Student: A tryptophan on a loop marks this site, on a Streptomyces killer toxin-like beta/gamma crystallin domain-containing protein from an unclassified Amycolatopsis.

The target is: MSIVIPVGVAEATDIVPCAGRDDFLNITVHPINDSSYEQCFANAGVHSVYNKWGNGGAMWLDKFWTGNNRVQWYGDGRWQPENPVDKWVLFSFPGHPGGVRIEQIRIL

The starting nanobody is: QVKLQQSGGGLVQPGGSLRLSCAASESISYGTAMGWYRQAPGNQRELVATIGFRGYPNYADSVKGRFTISRDNAKNTVYLQMNNLEPGDTAVYYCNLKLGATDGDPPDYWGQGTQVTVSS

Co-folded model of the target and the binder:
Amino acid sequence: MSIVIPVGVAEATDIVPCAGRDDFLNITVHPINDSSYEQCFANAGVHSVYNKWGNGGAMWLDKFWTGNNRVQWYGDGRWQPENPVDKWVLFSFPGHPGGVRIEQIRIL
Amino acid sequence: QVKLQQSGGGLVQPGGSLRLSCAASESISYGTAMGWYRQAPGNQRELVATIGFRGYPNYADSVKGRFTISRDNAKNTVYLQMNNLEPGDTAVYYCNLKLGATDGDPPDYWGQGTQVTVSS
């Protein structure tokens, strides 16, 4: 499945080391049949979430911490939640133990 | 429902120190964020400091190096140590607790507020 990405969007250089900081957006994600890992973002914009192995497989969002950011994720064909998640929130998916589908995450 | 009880405000001379405390009525879990906000008359409530799910402190630029936030999960309490106080720090200080979310924004809980006055 090809993901249509606008020109100049979602470059891997937007990822920052988490470094134990709580002011960054911190997402916990996993590819299918693999261990979860953390990835952090500091800048406004749309960021692609893809398998760091380069296999093009689906990515699953387990939880995220918004830090100093307002956040939406794109999965299952829509940006969600409709009303962005506020700063300083840990958002989780207890009804989805395997996480939810994610393709992109947005800092507003 | 969570109640937040604040203590520790008062009147202090410039350069002085105060320590604010905020005790939660229920256990503070790993997934919660706590913080301190302040509001001077005629102004909007502004962030002073937060301490997030990993315990890393974050500060407004105006207080960096002077204020220290900390939490004691065994006592369900967050603290704000305020050093080198300036007249511009005069405000009502509010403790905030934000629970983790699973659907939409989580409820905020606020302490009752405590007055801090910095004047000679």

How do they meet?

Tutor: The structures and binding effects here all come from computation, not experiment. Numbered sequentially along each chain, that tryptophan is target Trp88, touched by binder Ala33, Thr50, Asn58 and Lys98. The binder's CDR2 loop gathers around target Asp22 and Trp65, while CDR3 follows target Leu90 through Pro94.

Student: What does F53L/A101R do to complex formation?

Tutor: It is predicted to be disfavoured. In the parent, binder Phe53 rests on target Trp65, while Ala101 touches target Phe91 and hydrogen-bonds, backbone to backbone, with Leu90 and Ser92. The mutant cannot be placed reliably. Arginine may fit poorly where the backbones come so close.

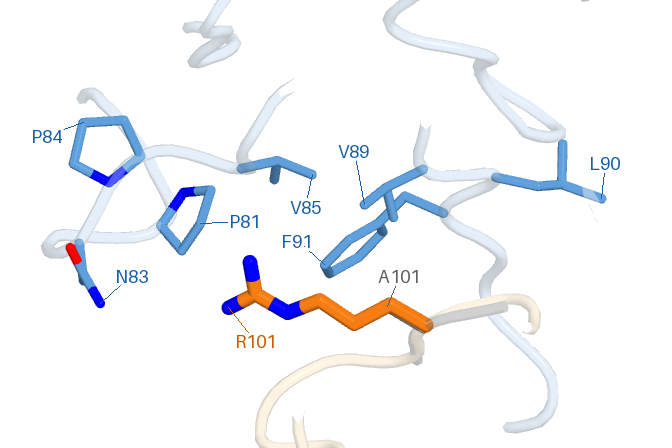
A101R near target Val89, Leu90 and Phe91, with the old side chain gray, the new one orange and the target blue. The close-ups each come from a single predicted structure, whose polar contacts are dashed; the text counts only contacts that most of the models share.

Student: Does A101Y/D103N damage or benefit the interface?

Tutor: Binding likely suffers, and the model finds no trustworthy arrangement. Binder Asp103 only grazes target Phe91 in the parent, so I suspect the bulky ring replacing Ala101 more.

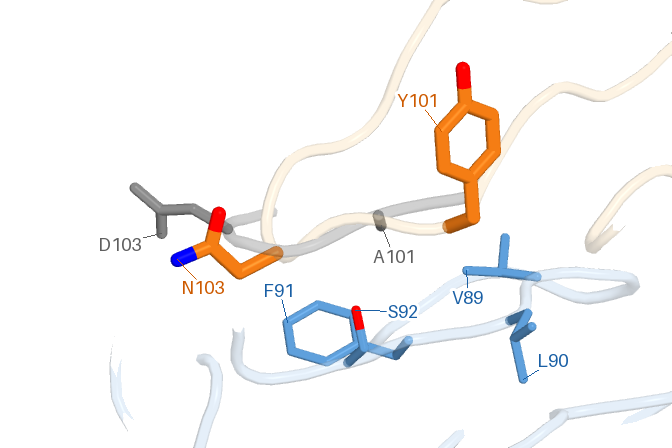
A101Y/D103N beside target Leu90, Phe91 and Ser92.

Student: Would R54I/A101P make a stronger or weaker binder?

Tutor: Weaker, by prediction, with its placement uncertain. Isoleucine cannot keep binder Arg54's salt bridge to target Glu38, and proline at 101 lacks the amide hydrogen that a backbone donates in pairing. Either could matter.

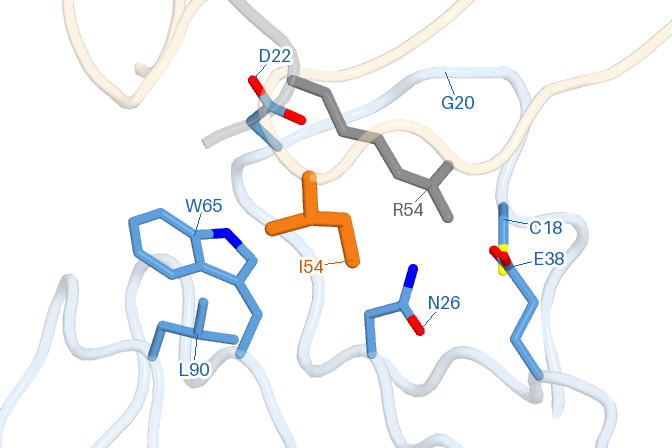
R54I among target Gly20, Asp22 and Glu38.

Student: Does F53I/G100E raise, lower or preserve binding?

Tutor: It raises predicted binding greatly, and this mutant becomes the parent. Binder Ile53 keeps the contact with target Trp65 and adds a backbone hydrogen bond to Asp22. Where Gly100 hardly reaches target Leu90, Glu100 lies against Leu90 and Ser92 and hydrogen-bonds to the serine. These gains apparently outweigh losing binder Lys98's salt bridge to target Asp86, though neither mutation can take sole credit.

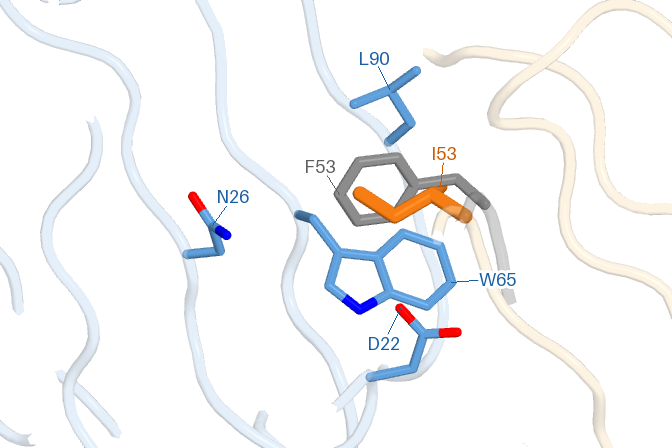
F53I with target Asp22, Trp65 and Leu90.

Student: Should I prioritize Y56H/D103N/P106F when choosing binders to make?

Tutor: Yes, computed binding rises, so all three carry forward. Binder His56 keeps tyrosine's contacts with target Arg21 and Asp22, and Asn103 still just brushes target Phe91. The clearest change is at binder 106, where proline's contact with target Val89 gives way to phenylalanine against Val85 and Phe91. Covering that hydrophobic patch plausibly helps.

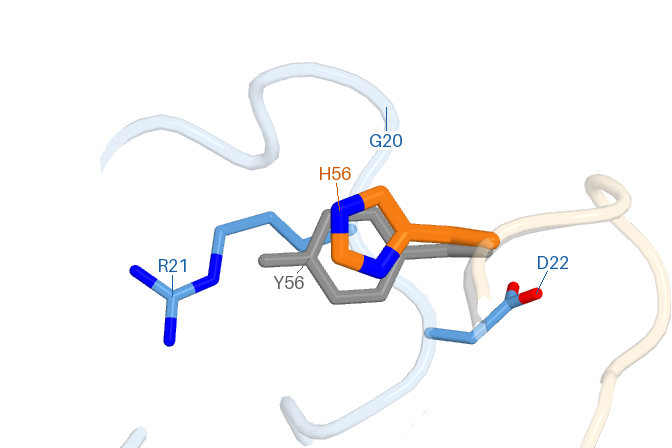
Y56H beside target Gly20, Arg21 and Asp22.

Student: Say we introduce R54K/F106P. Gain, loss or no real change?

Tutor: A predicted loss. Binder Lys54 retains arginine's contacts with target Gly20 and Asp22 and the Glu38 salt bridge. Pro106 returns to target Val89, giving up Val85 and Phe91. That points toward the missing ring, without clearing lysine.

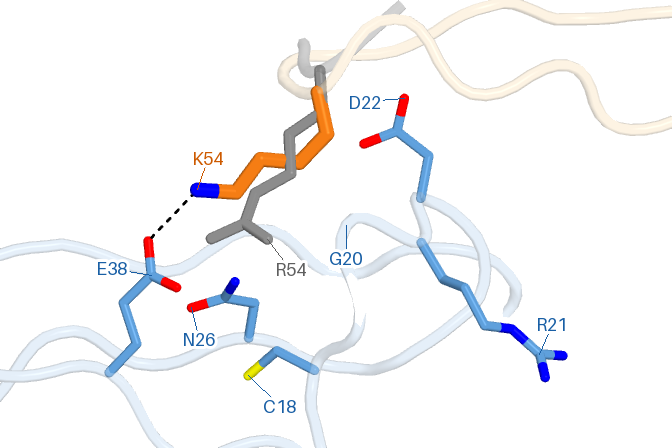
R54K among target Gly20, Asp22 and Glu38.

Student: How does G52D/I53F affect complex formation?

Tutor: It is predicted to be strongly disfavoured, and the binder docks differently. Binder 52 loses its backbone hydrogen bond to target Asp22, and 53 leaves target Trp65 and Leu90, merely skimming Asp22. A new carboxylate near Asp22 could cause both crowding and repulsion.

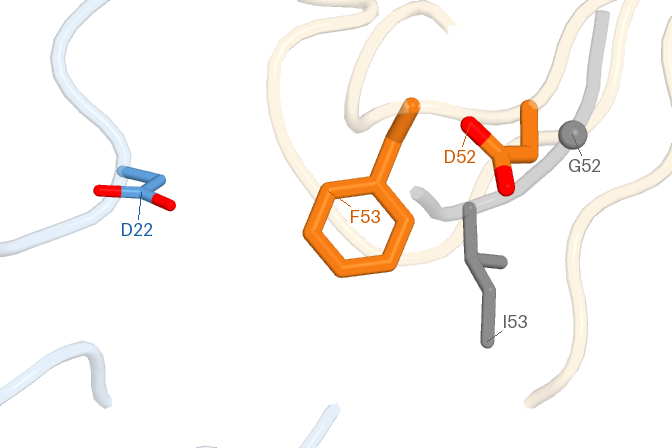
G52D/I53F near target Asp22, with the old binder laid onto the new pose.

Student: Can you tell whether T50I/R54Y/A101L helps or harms the interface?

Tutor: Modelled binding suffers badly. Binder Ile50 touches target Trp88 as threonine does. Tyr54 holds target Asp22 but loses Gly20 and the Glu38 salt bridge, while Leu101 loses both the backbone pairing and target Phe91. Binder Ala33 and Phe106 also slip from target Trp88 and Val85, respectively. Both CDR2 and CDR3 seem to loosen together.

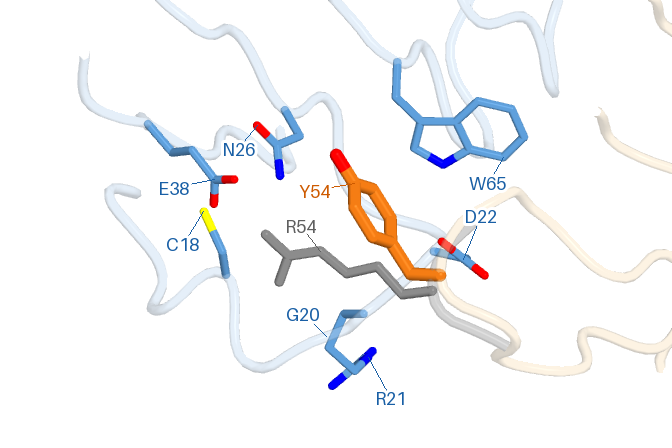
R54Y with target Gly20, Asp22 and Glu38.

Student: Is the binder stronger or weaker with K98L/N103Y?

Tutor: Much weaker, the prediction says. Binder 98 moves from target Trp88 and Val89 to Trp65 and a backbone bond with Leu90, and Tyr103 loses the faint touch on target Phe91. Binder Glu100 now pairs with Leu90's backbone and drops its Ser92 hydrogen bond. CDR3 appears to slide out of register, so new bonds need not mean improvement.

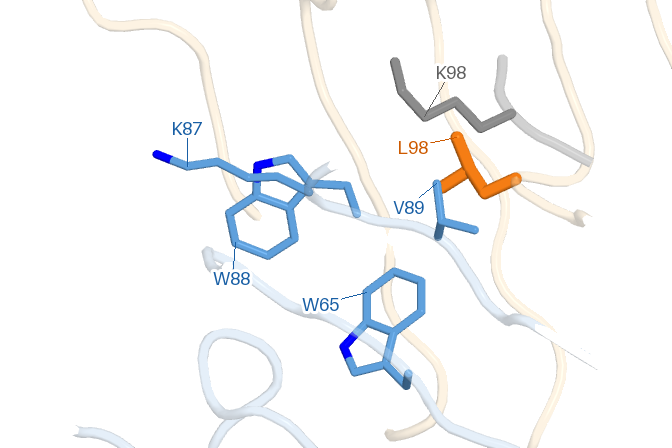
K98L near target Trp65, Trp88 and Val89.

Student: Is binding raised, lowered or preserved by G52I/R54F/N103I?

Tutor: Sharply lowered in the model. Binder Ile52 touches target Asp22 and Trp65, but the backbone bonds from binder 52, 54 and 55 to Asp22 disappear, along with the Glu38 salt bridge. Binder Ile53 leaves its hydrophobic partners too. Ile103 settles against target Phe91 and Phe93, and Lys98 regains target Asp86, evidently too little compensation.

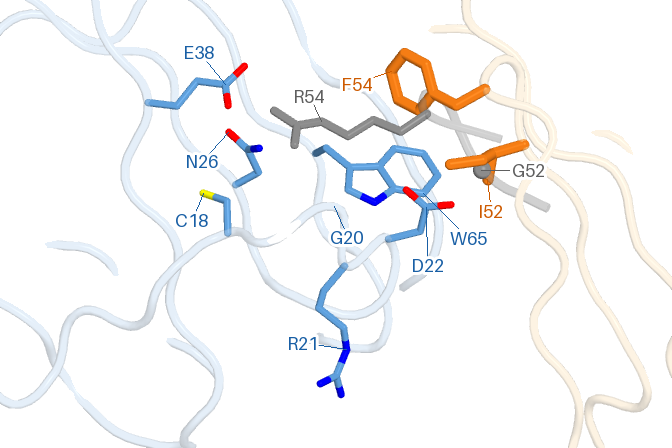
G52I/R54F among target Asp22, Glu38 and Trp65.

Student: Does N103P/D105S deserve priority?

Tutor: Yes, binding is expected to rise, and this becomes the parent. Binder Pro103 nestles against target Phe91 and Phe93, where asparagine only skims Phe91. Proline's nonpolar ring suits aromatic faces and may steady the loop. Binder 105 makes no lasting contact before or after, so contacts cannot explain any contribution it makes.

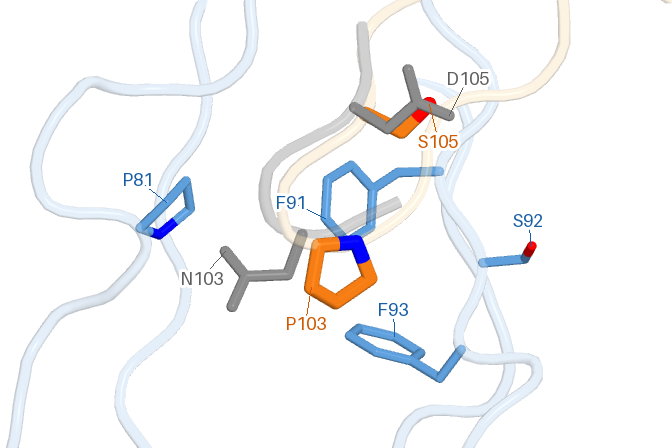
N103P/D105S with target Phe91, Ser92 and Phe93.

Student: Suppose we add T32S/E100P/P103I. Gain, loss or neither?

Tutor: A computed loss. Binder Ile103 still meets both target phenylalanines, but target Leu90 loses its contacts with binder 32 and 53 and is scarcely reached by Pro100. Glutamate's hydrogen bond to target Ser92 goes as well. Uncovering Leu90 may account for part of the cost.

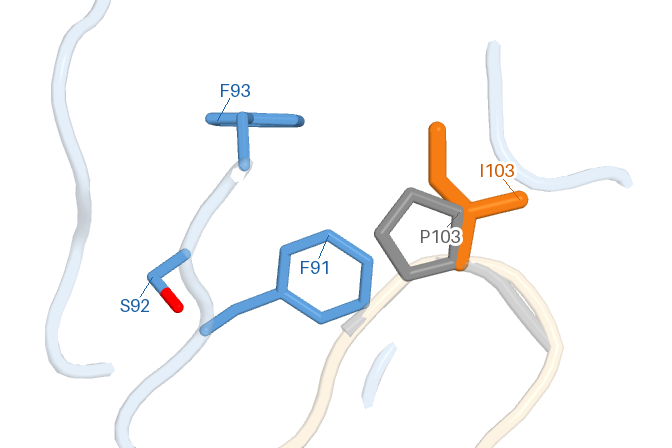
P103I beside target Phe91, Ser92 and Phe93.

Student: What do you predict for complex formation with I53F/E100G?

Tutor: It is expected to be heavily disfavoured. Restoring these starting residues leaves no dependable model of the complex. In the parent, binder Ile53 spans target Trp65 and Leu90, and Glu100 engages Leu90 and Ser92. The pair again looks important, but its members remain unseparated.

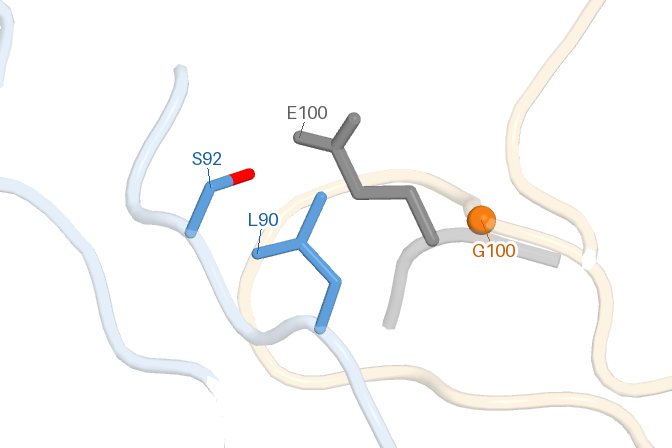
E100G near target Leu90 and Ser92, with the mutant laid onto the parent's pose.

Student: Would A33Y/A101S damage the interface or improve it?

Tutor: Predicted binding suffers severely, and the mutant's position is unresolved. Binder Ala33 sits against target Trp65 and Trp88, where tyrosine may find no room. Serine could in principle keep Ala101's backbone bonds, but would bring a hydroxyl near target Phe91.

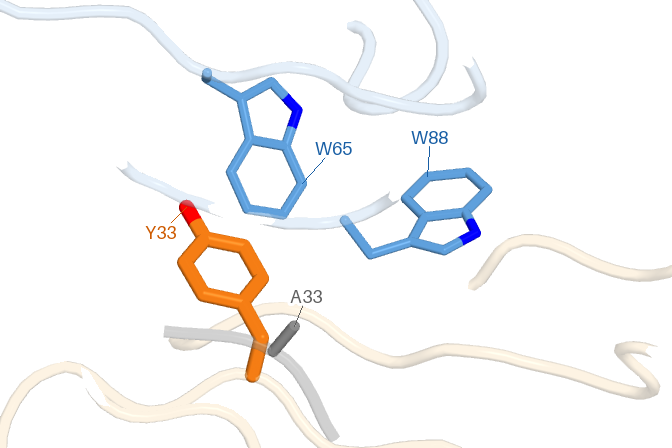
A33Y with target Trp65 and Trp88, the mutant laid onto the parent's pose.

Student: Would you call T32L/K98R stronger or weaker?

Tutor: Far weaker, as modelled, and the binder shifts. Leu32 loses threonine's contact with target Leu90. Lys98 lightly touches target Lys87, Trp88 and Val89, whereas arginine grazes only Val89, and binder Phe106 leaves target Val85. The larger side chains may displace the binder even though charge is conserved.

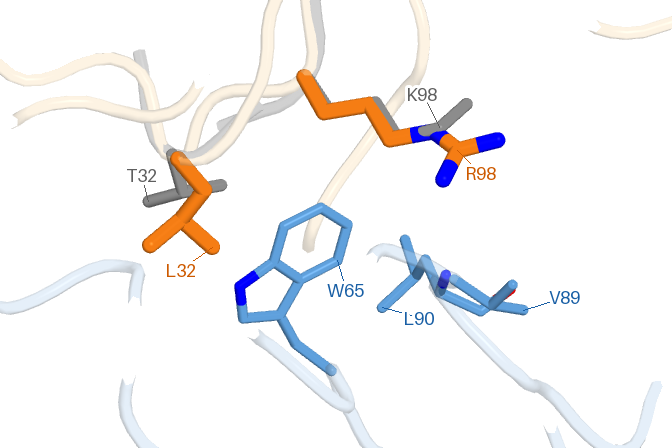
T32L/K98R near target Trp65, Val89 and Leu90, with the old binder laid onto the new pose.

Student: Does I53Y/N58H/E100L raise, lower or preserve binding?

Tutor: It lowers predicted binding substantially. Binder Tyr53 keeps target Trp65 but loses Leu90, and His58 stays on target Trp88. Leu100 touches target Leu90, Phe91 and Ser92 without glutamate's hydrogen bond. The binder shifts, breaking Gly52's bond to target Asp22 and Arg54's contact with target Gly20. Extra nonpolar contact seems a poor exchange here.

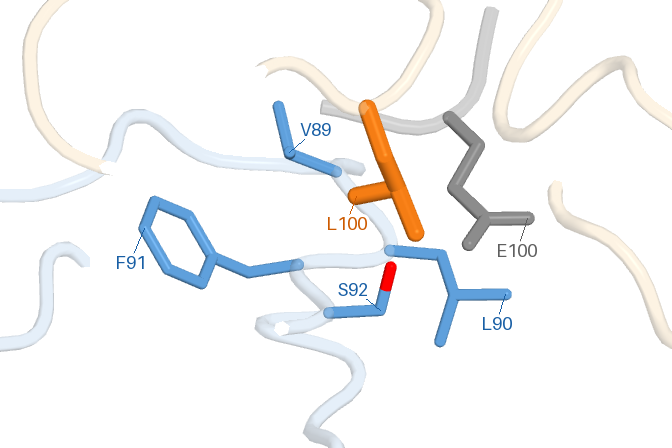
E100L beside target Leu90, Phe91 and Ser92.

Student: Which design is best overall?

Tutor: The one carrying F53I/Y56H/G100E/D103P/D105S/P106F. It is predicted to bind far better than the start, with a confidently modelled interface.

Its sequence is: QVKLQQSGGGLVQPGGSLRLSCAASESISYGTAMGWYRQAPGNQRELVATIGIRGHPNYADSVKGRFTISRDNAKNTVYLQMNNLEPGDTAVYYCNLKLEATPGSFPDYWGQGTQVTVSS

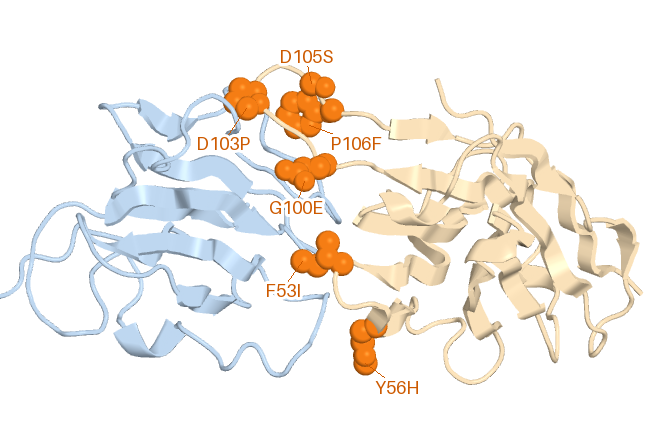
The final complex, with the target pale blue, the binder pale orange and side chains differing from the start as orange spheres.

Student: What does this target want from a binder?

Tutor: The predictions favor a CDR2 whose backbone hydrogen-bonds to target Asp22, with glycine at binder 52, isoleucine at 53 against target Trp65 and Leu90, and arginine at 54 reaching target Glu38. They favor compact binder residues at 32 and 33: threonine by target Leu90 and alanine by the tryptophans.

In CDR3, they favor Glu100 bonding to target Ser92, little Ala101 pairing with the target backbone, and nonpolar rings, Pro103 and Phe106, covering target Phe91, Phe93 and Val85. Lys98 is best retained, even without its salt bridge.

They argue against bulk at binder 33, 52 or 101, aromatics at 53, and losing the positive charge at 54. Since every mutant combines mutations, each of these single-position preferences remains an inference.